The target is a putative pterin-4-alpha-carbinolamine dehydratase. Its site consists of an exposed strand edge, a neighboring helix and nearby loops, which a 69-residue minibinder meets mainly with a strand and a helix of its own.

Target sequence: MTDKKNLLKKKCVPCEDKNIKPLGRADAQDYLDEIPGWALDQDAKKISKEFKFQDFIGAINFVERVADIAEEEGHHPDIHIHYNKVLLELTTHAIGGLSENDFIMAAKIDAYN

Starting binder: MNLSDLSSEYEYNFIFKAVDPKGESFILFILIPGLTKKYLKLMKRLIKYASKNAKYYELTVSRRKKKKQ

Co-folded model of the target and the binder:
């Protein structure tokens, strides 16, 4: 069992203070295996997942929970609400790609949903 | 936000763009099939929540007429 498999126990950290480079595709894929249902984009720079609800109220309530997690972690997804569907997209804009923070956020979103 | 333009004939698109104090940006896109007082209240609640820690934010609202069946 690697440290990557304990995403829920980890805390997002600022990337701008450490000269952190984006994850390579292989490392991103290892993280992705921990968070089923999330899709890696073609350039390995973003992950996304769509969530479906009964109605708009359900979608809004879910997004508010996501906002709570993002506030706690200091890392925010891009959020697309189309009626009862929510698409979440995670990337680390400061480094132009994926960081461990993106996967920590994804894992916590899945767990608290 | 111009609440006087609410109509069931329209779909409404809300684009909320925000930058947090660390310089990270995010975008909230919301498309709804029509605006009721209930949906408007929920929208206001979400935008208030999303903006409370933003260093900057911009909200754009647009609408387009629904196609009839």
């Amino acid at each position: 069992m690697t440290d990557k498999k304990n995403l829920l126990k980890k805390k997002c950290v600022p990337c701008e203070d450490k000269n952190i480079k984006p994850l390579g595709r292989a490392d991103a894929q290892d993280y992705l295996d921990e968070i089923p249902g999330w899709a890696l984009d073609q350039d390995a720079k973003k992950i996304s997942k769509e969530f479906k609800f009964q109605d708009f109220i359900g979608a809004i309530n879910f997004v508010e929970r996501v906002a709570d997690i993002a506030e706690e972690e200091g890392h925010h997804p891009d959020i697309h609400i189309h009626y009862n569907k929510v698409l979440l997209e995670l990337t680390t804009h400061a480094i132009g790609g994926l960081s461990e923070n993106d996967f920590i956020m994804a894992a916590k979103i899945d767990a608290y949903n | 936000m111009n609440l006087s333009d609410l109509s069931s004939e329209y779909e409404y698109n809300f684009i909320f763009k925000a930058v947090d104090p660390k310089g990270e940006s995010f975008i909230l896109f919301i498309l709804i099939p029509g605006l009721t007082k209930k949906y408007l209240k929920l929208m206001k609640r979400l935008i208030k929540y999303a903006s409370k820690n933003a260093k900057y934010y911009e909200l754009t609202v647009s609408r387009r007429k629904k196609k009839k069946q």

All structures here are computed, and the effect of each edit is inferred from prediction rather than measured. Every variant is made by editing the parent, meaning the best binder so far.

Is the interaction likely to be reinforced by changing leucine 28 to methionine and leucine 46 to lysine? In the parent, Leu28 on the strand touches target Ile79 and Ile81, and Leu46 on the helix touches target Val63.

Result: No, it is likely badly undermined. No reliable pose emerges. Burying a charged lysine may be the problem, though the edits are not separated.

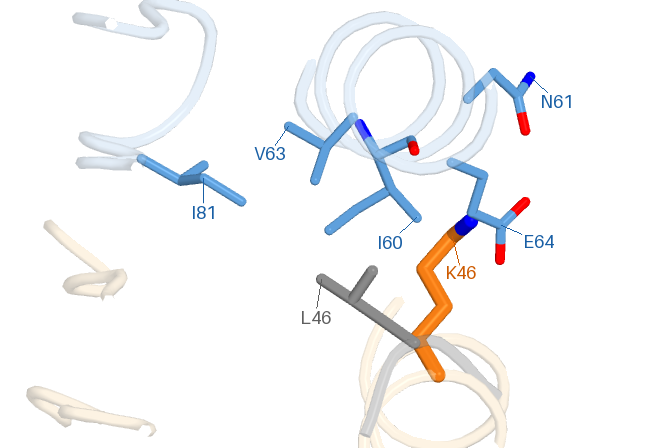
Leucine 46 to lysine, overlaid on the parent's pose, with the old side chain gray, the new one orange, and target Ile60, Val63, Glu64 and Ile81 blue. Dashes in these pictures mark polar contacts in a single prediction; the discussion ignores those that don't recur across predictions.

Does changing glycine 34 to phenylalanine improve predicted binding? Gly34 sits in a binder loop and has no steady target contact.

Result: Yes, greatly, and this variant becomes the parent. Phe34 lies against target Tyr83, as binder Ile32 now does, while binder Arg45 loses its hydrogen bond to target Asn61. The added ring probably helps by covering tyrosine surface that glycine cannot reach.

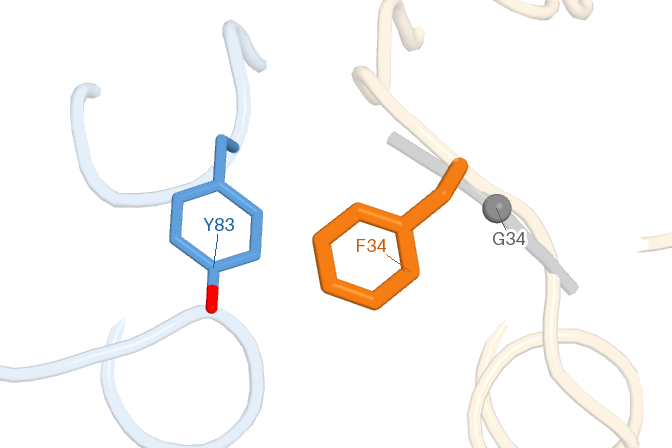
Glycine 34 to phenylalanine, beside target Tyr83.

Would changing isoleucine 30 to asparagine give a stronger or a weaker candidate? Ile30 reaches from the binder's strand to target Phe56 and Ile81.

Result: Much weaker, the prediction suggests. The binder cannot be placed with confidence, plausibly because a polar amide is a poor partner for these nonpolar side chains.

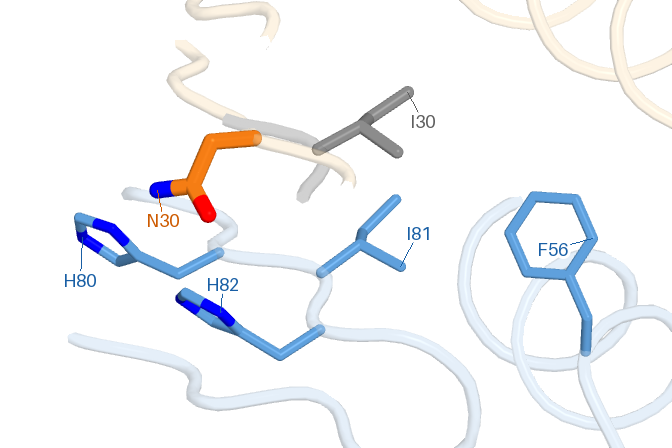
Isoleucine 30 to asparagine, near target Phe56 and Ile81.

Is changing leucine 46 to tyrosine likely to hurt the interaction? Leu46 rests against Val63 on the target's helix.

Result: Yes, it likely hurts a great deal. The pose becomes uncertain, and the bulky, polar-tipped ring may fit poorly between the helices.

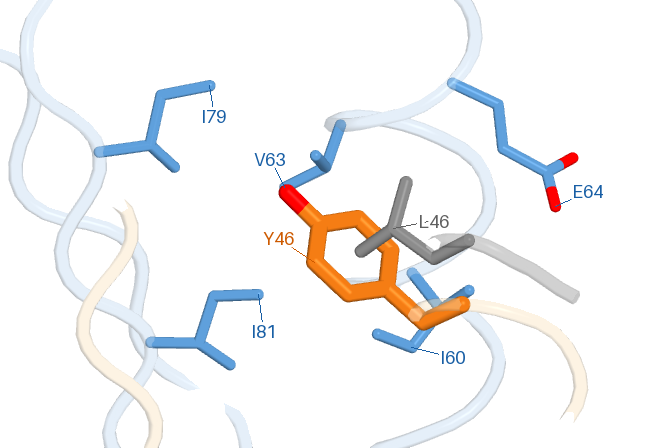
Leucine 46 to tyrosine, among target Ile60, Val63 and Glu64.

Is the interaction likely to be reinforced by changing tyrosine 39 to threonine? From the binder's helix, Tyr39 touches target Phe56 and Tyr83 and hydrogen-bonds to the latter.

Result: No, it is likely severely undermined. There is no dependable pose to inspect, but threonine is probably too short to replace the ring's packing.

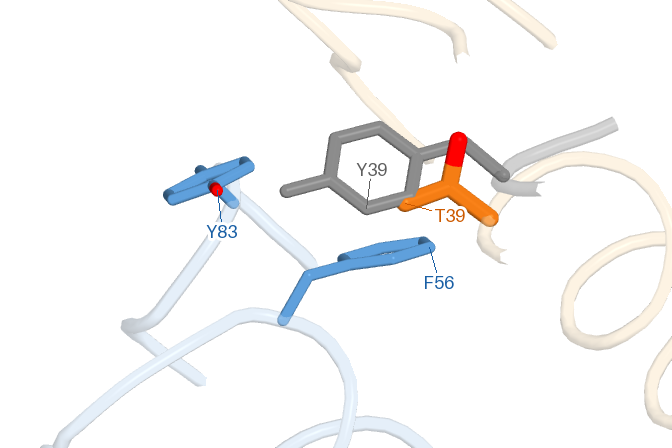
Tyrosine 39 to threonine, with target Phe56 and Tyr83.

Does changing phenylalanine 29 to isoleucine and tyrosine 49 to lysine improve predicted binding? Phe29 touches target His80 and His82, and its backbone pairs with target Ile79 and Ile81. Tyr49, on the helix, touches target Ala67 and hydrogen-bonds to target Asp68.

Result: Yes, by a wide margin, and both edits are carried forward. Ile29 keeps the backbone pairing but leaves the histidines. Lys49 lies along target Glu64, Ala67 and Asp68, forming a salt bridge with Asp68. A positive charge plausibly suits this acidic patch, although either edit could be responsible.

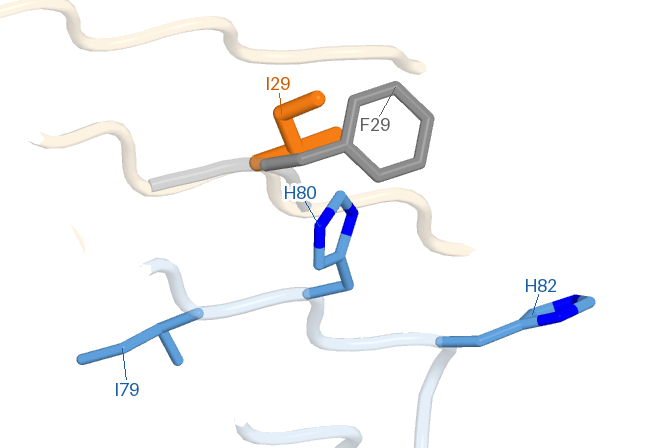
Phenylalanine 29 to isoleucine, near target Ile79, His80 and His82.

Would changing phenylalanine 34 to methionine give a stronger or a weaker candidate? In the parent's loop, Phe34 leans on target Tyr83.

Result: Far weaker, as modelled. Met34 finds no steady contact, and binder Glu24 stops packing against target His93. A flexible chain seems a poor substitute for a flat ring here.

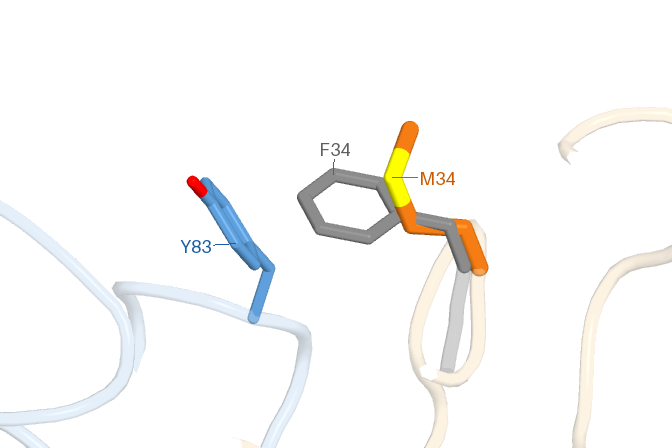
Phenylalanine 34 to methionine, beside target Tyr83.

Is changing phenylalanine 26 to glutamine likely to hurt the interaction? Phe26, early in the binder's pairing strand, touches target His76.

Result: Yes, the predicted harm is large. Gln26 still touches that histidine and hydrogen-bonds to the backbone of target Pro77, but its neighbors lose packing against target Asp78, His93 and Ala94. The new bond apparently cannot make up for the ring.

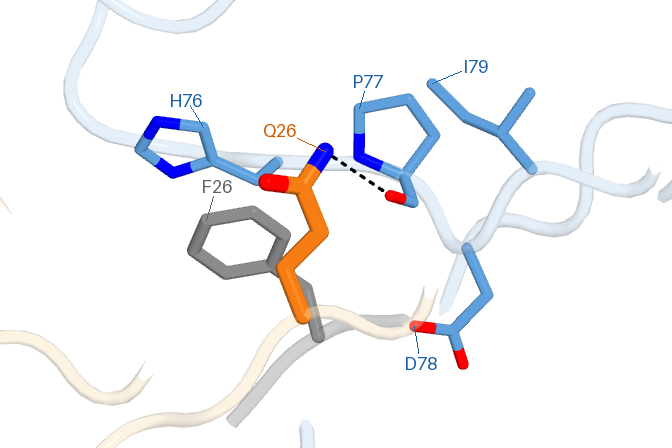
Phenylalanine 26 to glutamine, with target His76, Pro77 and Asp78.

Is the interaction likely to be reinforced by changing isoleucine 29 to leucine and isoleucine 30 to aspartate? Ile29 pairs with the target strand through its backbone, and Ile30 touches target Phe56 and Ile81.

Result: No, it is likely heavily undermined. No trustworthy pose is found. Given the earlier asparagine result, a charged aspartate in this nonpolar spot is the likelier cause.

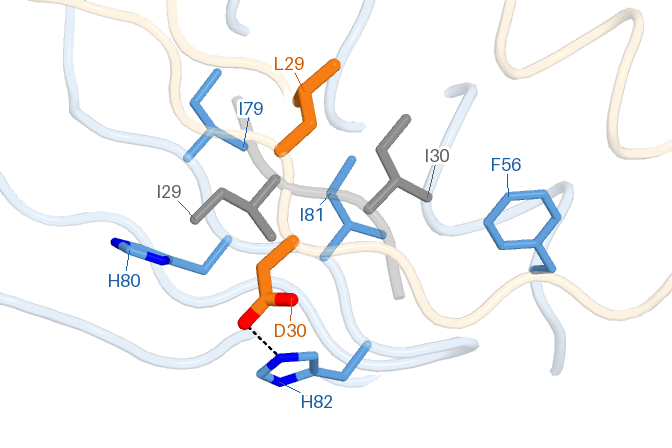
Isoleucine 29 to leucine and isoleucine 30 to aspartate, near target Phe56, His80 and Ile81.

Does changing isoleucine 29 to arginine improve predicted binding? Ile29 holds target Ile79 and Ile81 only through backbone hydrogen bonds.

Result: No, it is roughly neutral, and the parent stays. Arg29 keeps those bonds, though binder Ile27 loses its packing against target Asp78. Backbone pairing can accommodate different side chains, which may explain the tolerance.

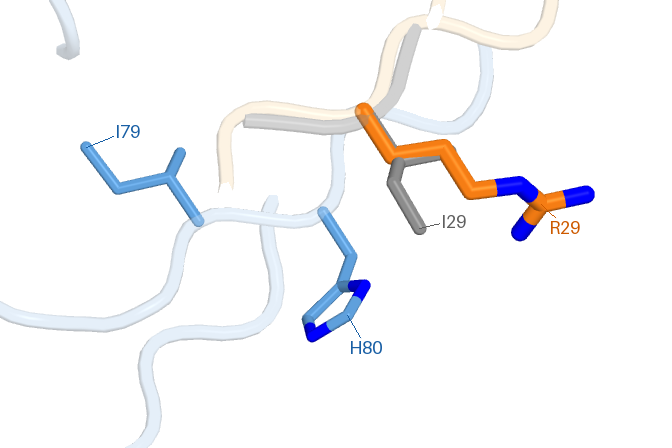
Isoleucine 29 to arginine, beside target Ile79 and His80.

Would changing isoleucine 27 to valine and isoleucine 29 to threonine give a stronger or a weaker candidate? Both residues pair with the target strand, and Ile27 also touches target Asp78.

Result: Neither; it seems equivalent in the prediction, so the parent stays. Their contacts persist, and Thr29 adds a hydrogen bond to target His80 without evident benefit. Both replacements branch near the backbone, like isoleucine, which probably preserves the strand.

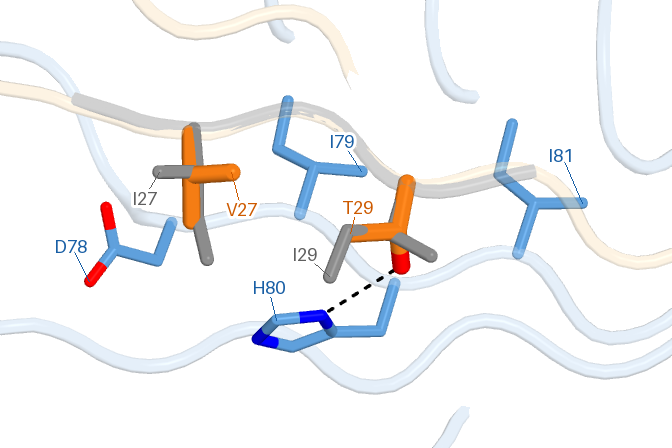
Isoleucine 27 to valine and isoleucine 29 to threonine, along target Asp78 through Ile81.

Is changing tyrosine 39 to glutamate and lysine 41 to arginine likely to hurt the interaction? Tyr39 touches target Phe56 and Tyr83, while Lys41, on the same binder helix, has no steady partner on the target.

Result: Yes, it likely hurts severely. Glu39 retains the tyrosine's partners and hydrogen bond, and Arg41 stays unengaged. Elsewhere, binder Glu24 shifts from target His93 and Ala94 toward His75. A charge beside aromatic rings may be costly, but neither edit is tested alone.

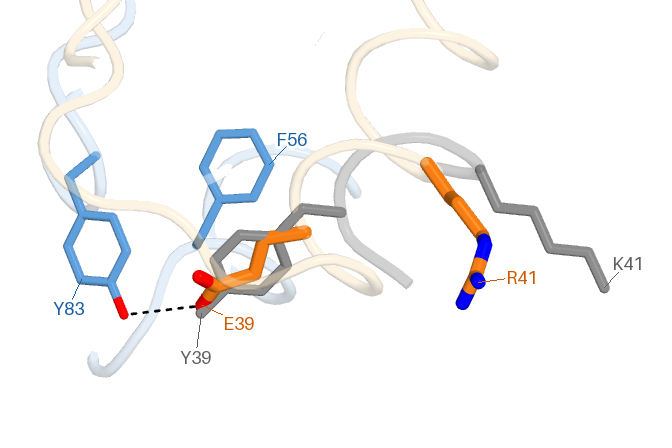
Tyrosine 39 to glutamate and lysine 41 to arginine, with target Phe56 and Tyr83.

Is the interaction likely to be reinforced by changing isoleucine 32 to valine and lysine 49 to histidine? Ile32, on the strand, touches target Phe56 and Tyr83. Lys49 runs along the target helix and forms a salt bridge with its Asp68.

Result: No, it is likely undermined. Val32 no longer reaches target Tyr83, and His49 makes only a hydrogen bond to target Asp68. Lost packing and lost charge pairing could both contribute.

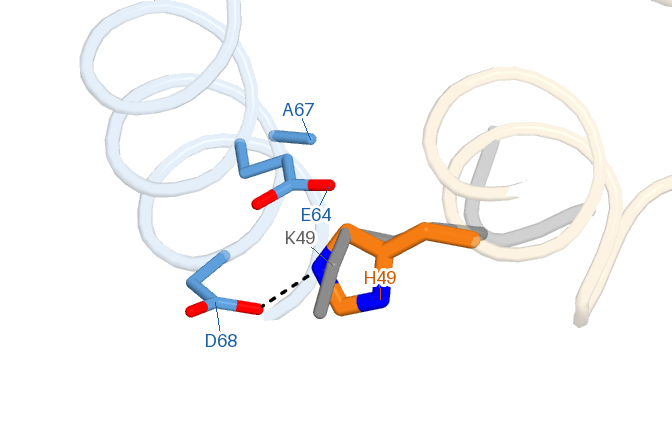
Lysine 49 to histidine, facing target Glu64, Ala67 and Asp68.

Does changing leucine 28 to histidine and leucine 46 to tyrosine improve predicted binding? Leu28 touches target Ile79 and Ile81, and Leu46 touches target Val63 and Glu64.

Result: No, it makes predicted binding much worse. His28 loses target Ile81, and Tyr46 meets target Ile60 and Val63. This tyrosine also fares poorly alone, so the polar histidine's share of the damage is unclear.

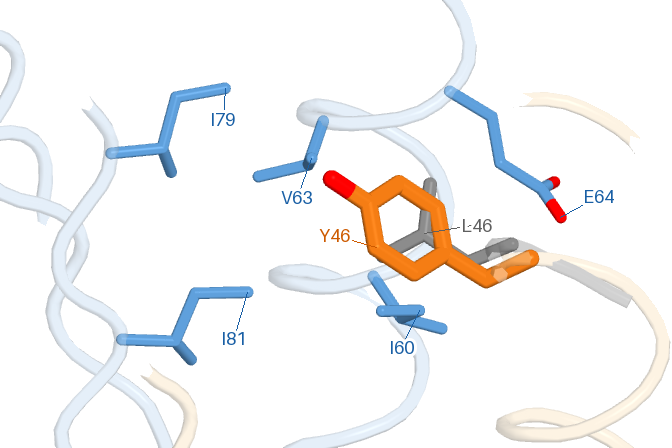
Leucine 46 to tyrosine, near target Ile60, Val63, Glu64, Ile79 and Ile81.

Would changing isoleucine 30 to tryptophan give a stronger or a weaker candidate? Ile30 nestles against target Phe56 and Ile81.

Result: Much weaker, by prediction, with no convincing pose. Tryptophan is largely nonpolar but probably too big. Together with the polar replacements, this suggests that both size and chemistry matter here.

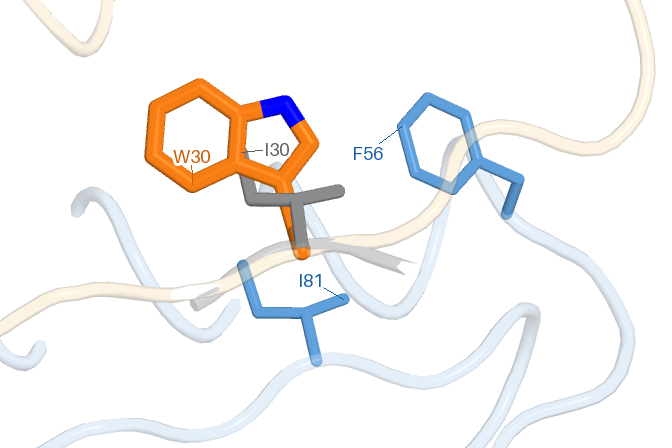
Isoleucine 30 to tryptophan, with target Phe56 and Ile81.

Is changing serine 25 to asparagine likely to hurt the interaction? Ser25, on the binder's strand, only grazes target Asp78 and His93.

Result: Yes, a large loss is predicted. Asn25 gains a backbone hydrogen bond to target His93, and binder Asp20 now touches target His76. These contacts do not explain the loss.

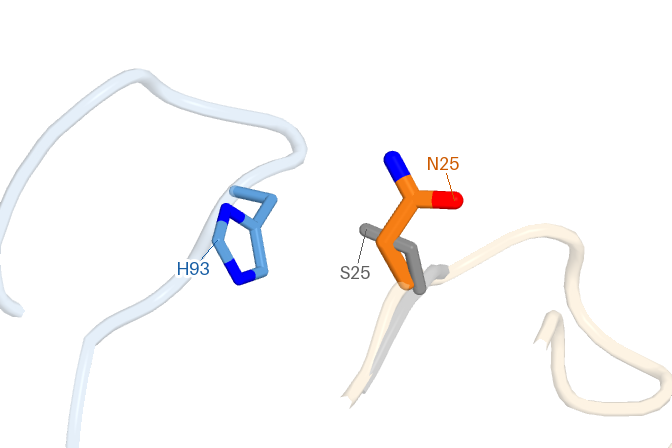
Serine 25 to asparagine, beside target His93.

Is the interaction likely to be reinforced by changing leucine 31 to asparagine and methionine 43 to isoleucine? Leu31 touches target His82 and pairs through its backbone with target Ile81 and Tyr83. Met43, on the helix, touches target Phe56.

Result: Yes, it is likely reinforced, and both edits are kept. Asn31 preserves the pairing without touching the histidine, Ile43 still meets target Phe56, and binder Leu46 gains contact with target Ile60. The helix may sit more snugly, but neither edit can be credited alone.

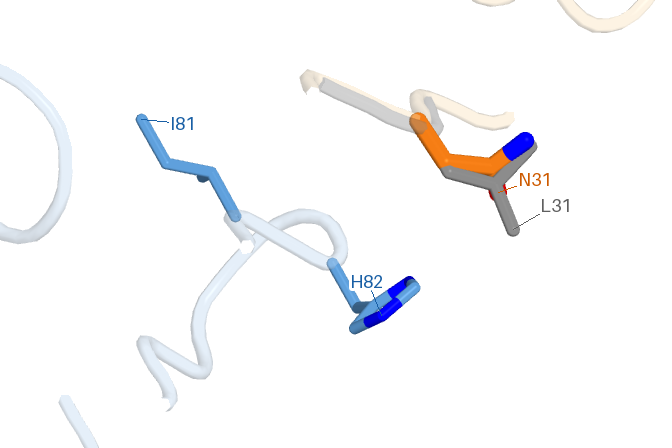
Leucine 31 to asparagine, near target Ile81 and His82.

This last variant is the best overall, predicted to be far better than the start. Its changed residues are Ile29, Asn31, Phe34, Ile43 and Lys49.

Final binder: MNLSDLSSEYEYNFIFKAVDPKGESFILIINIPFLTKKYLKLIKRLIKKASKNAKYYELTVSRRKKKKQ

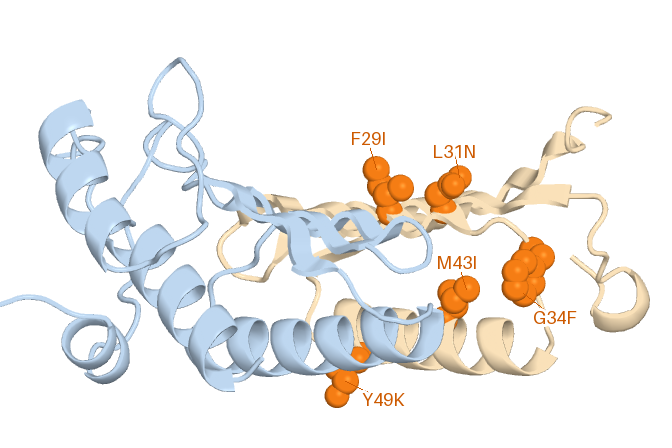
The final complex, with the target pale blue, the binder pale orange and side chains that differ from the start as orange spheres.

Against this target, the predictions favor a binder strand whose backbone at positions 27, 29 and 31 pairs with target Ile79, Ile81 and Tyr83. Side chains at these positions have some freedom, especially at 29. The nonpolar patch formed by target Phe56, Ile60, Val63, Ile79 and Ile81 appears more selective, favoring medium-sized aliphatic partners such as binder Leu28, Ile30, Ile32, Ile43 and Leu46.

Around that core, the predictions favor aromatic rings at binder position 26 against target His76, at 34 against target Tyr83, and at 39 against target Phe56 and Tyr83. The best design also sets binder Arg45 and Lys49 against target Glu64 and Asp68, though those salt bridges are never tested in isolation. The predictions argue against polar, charged or oversized residues in the core, against removing those rings, and against asparagine at binder position 25. An added hydrogen bond does not by itself signal a better design.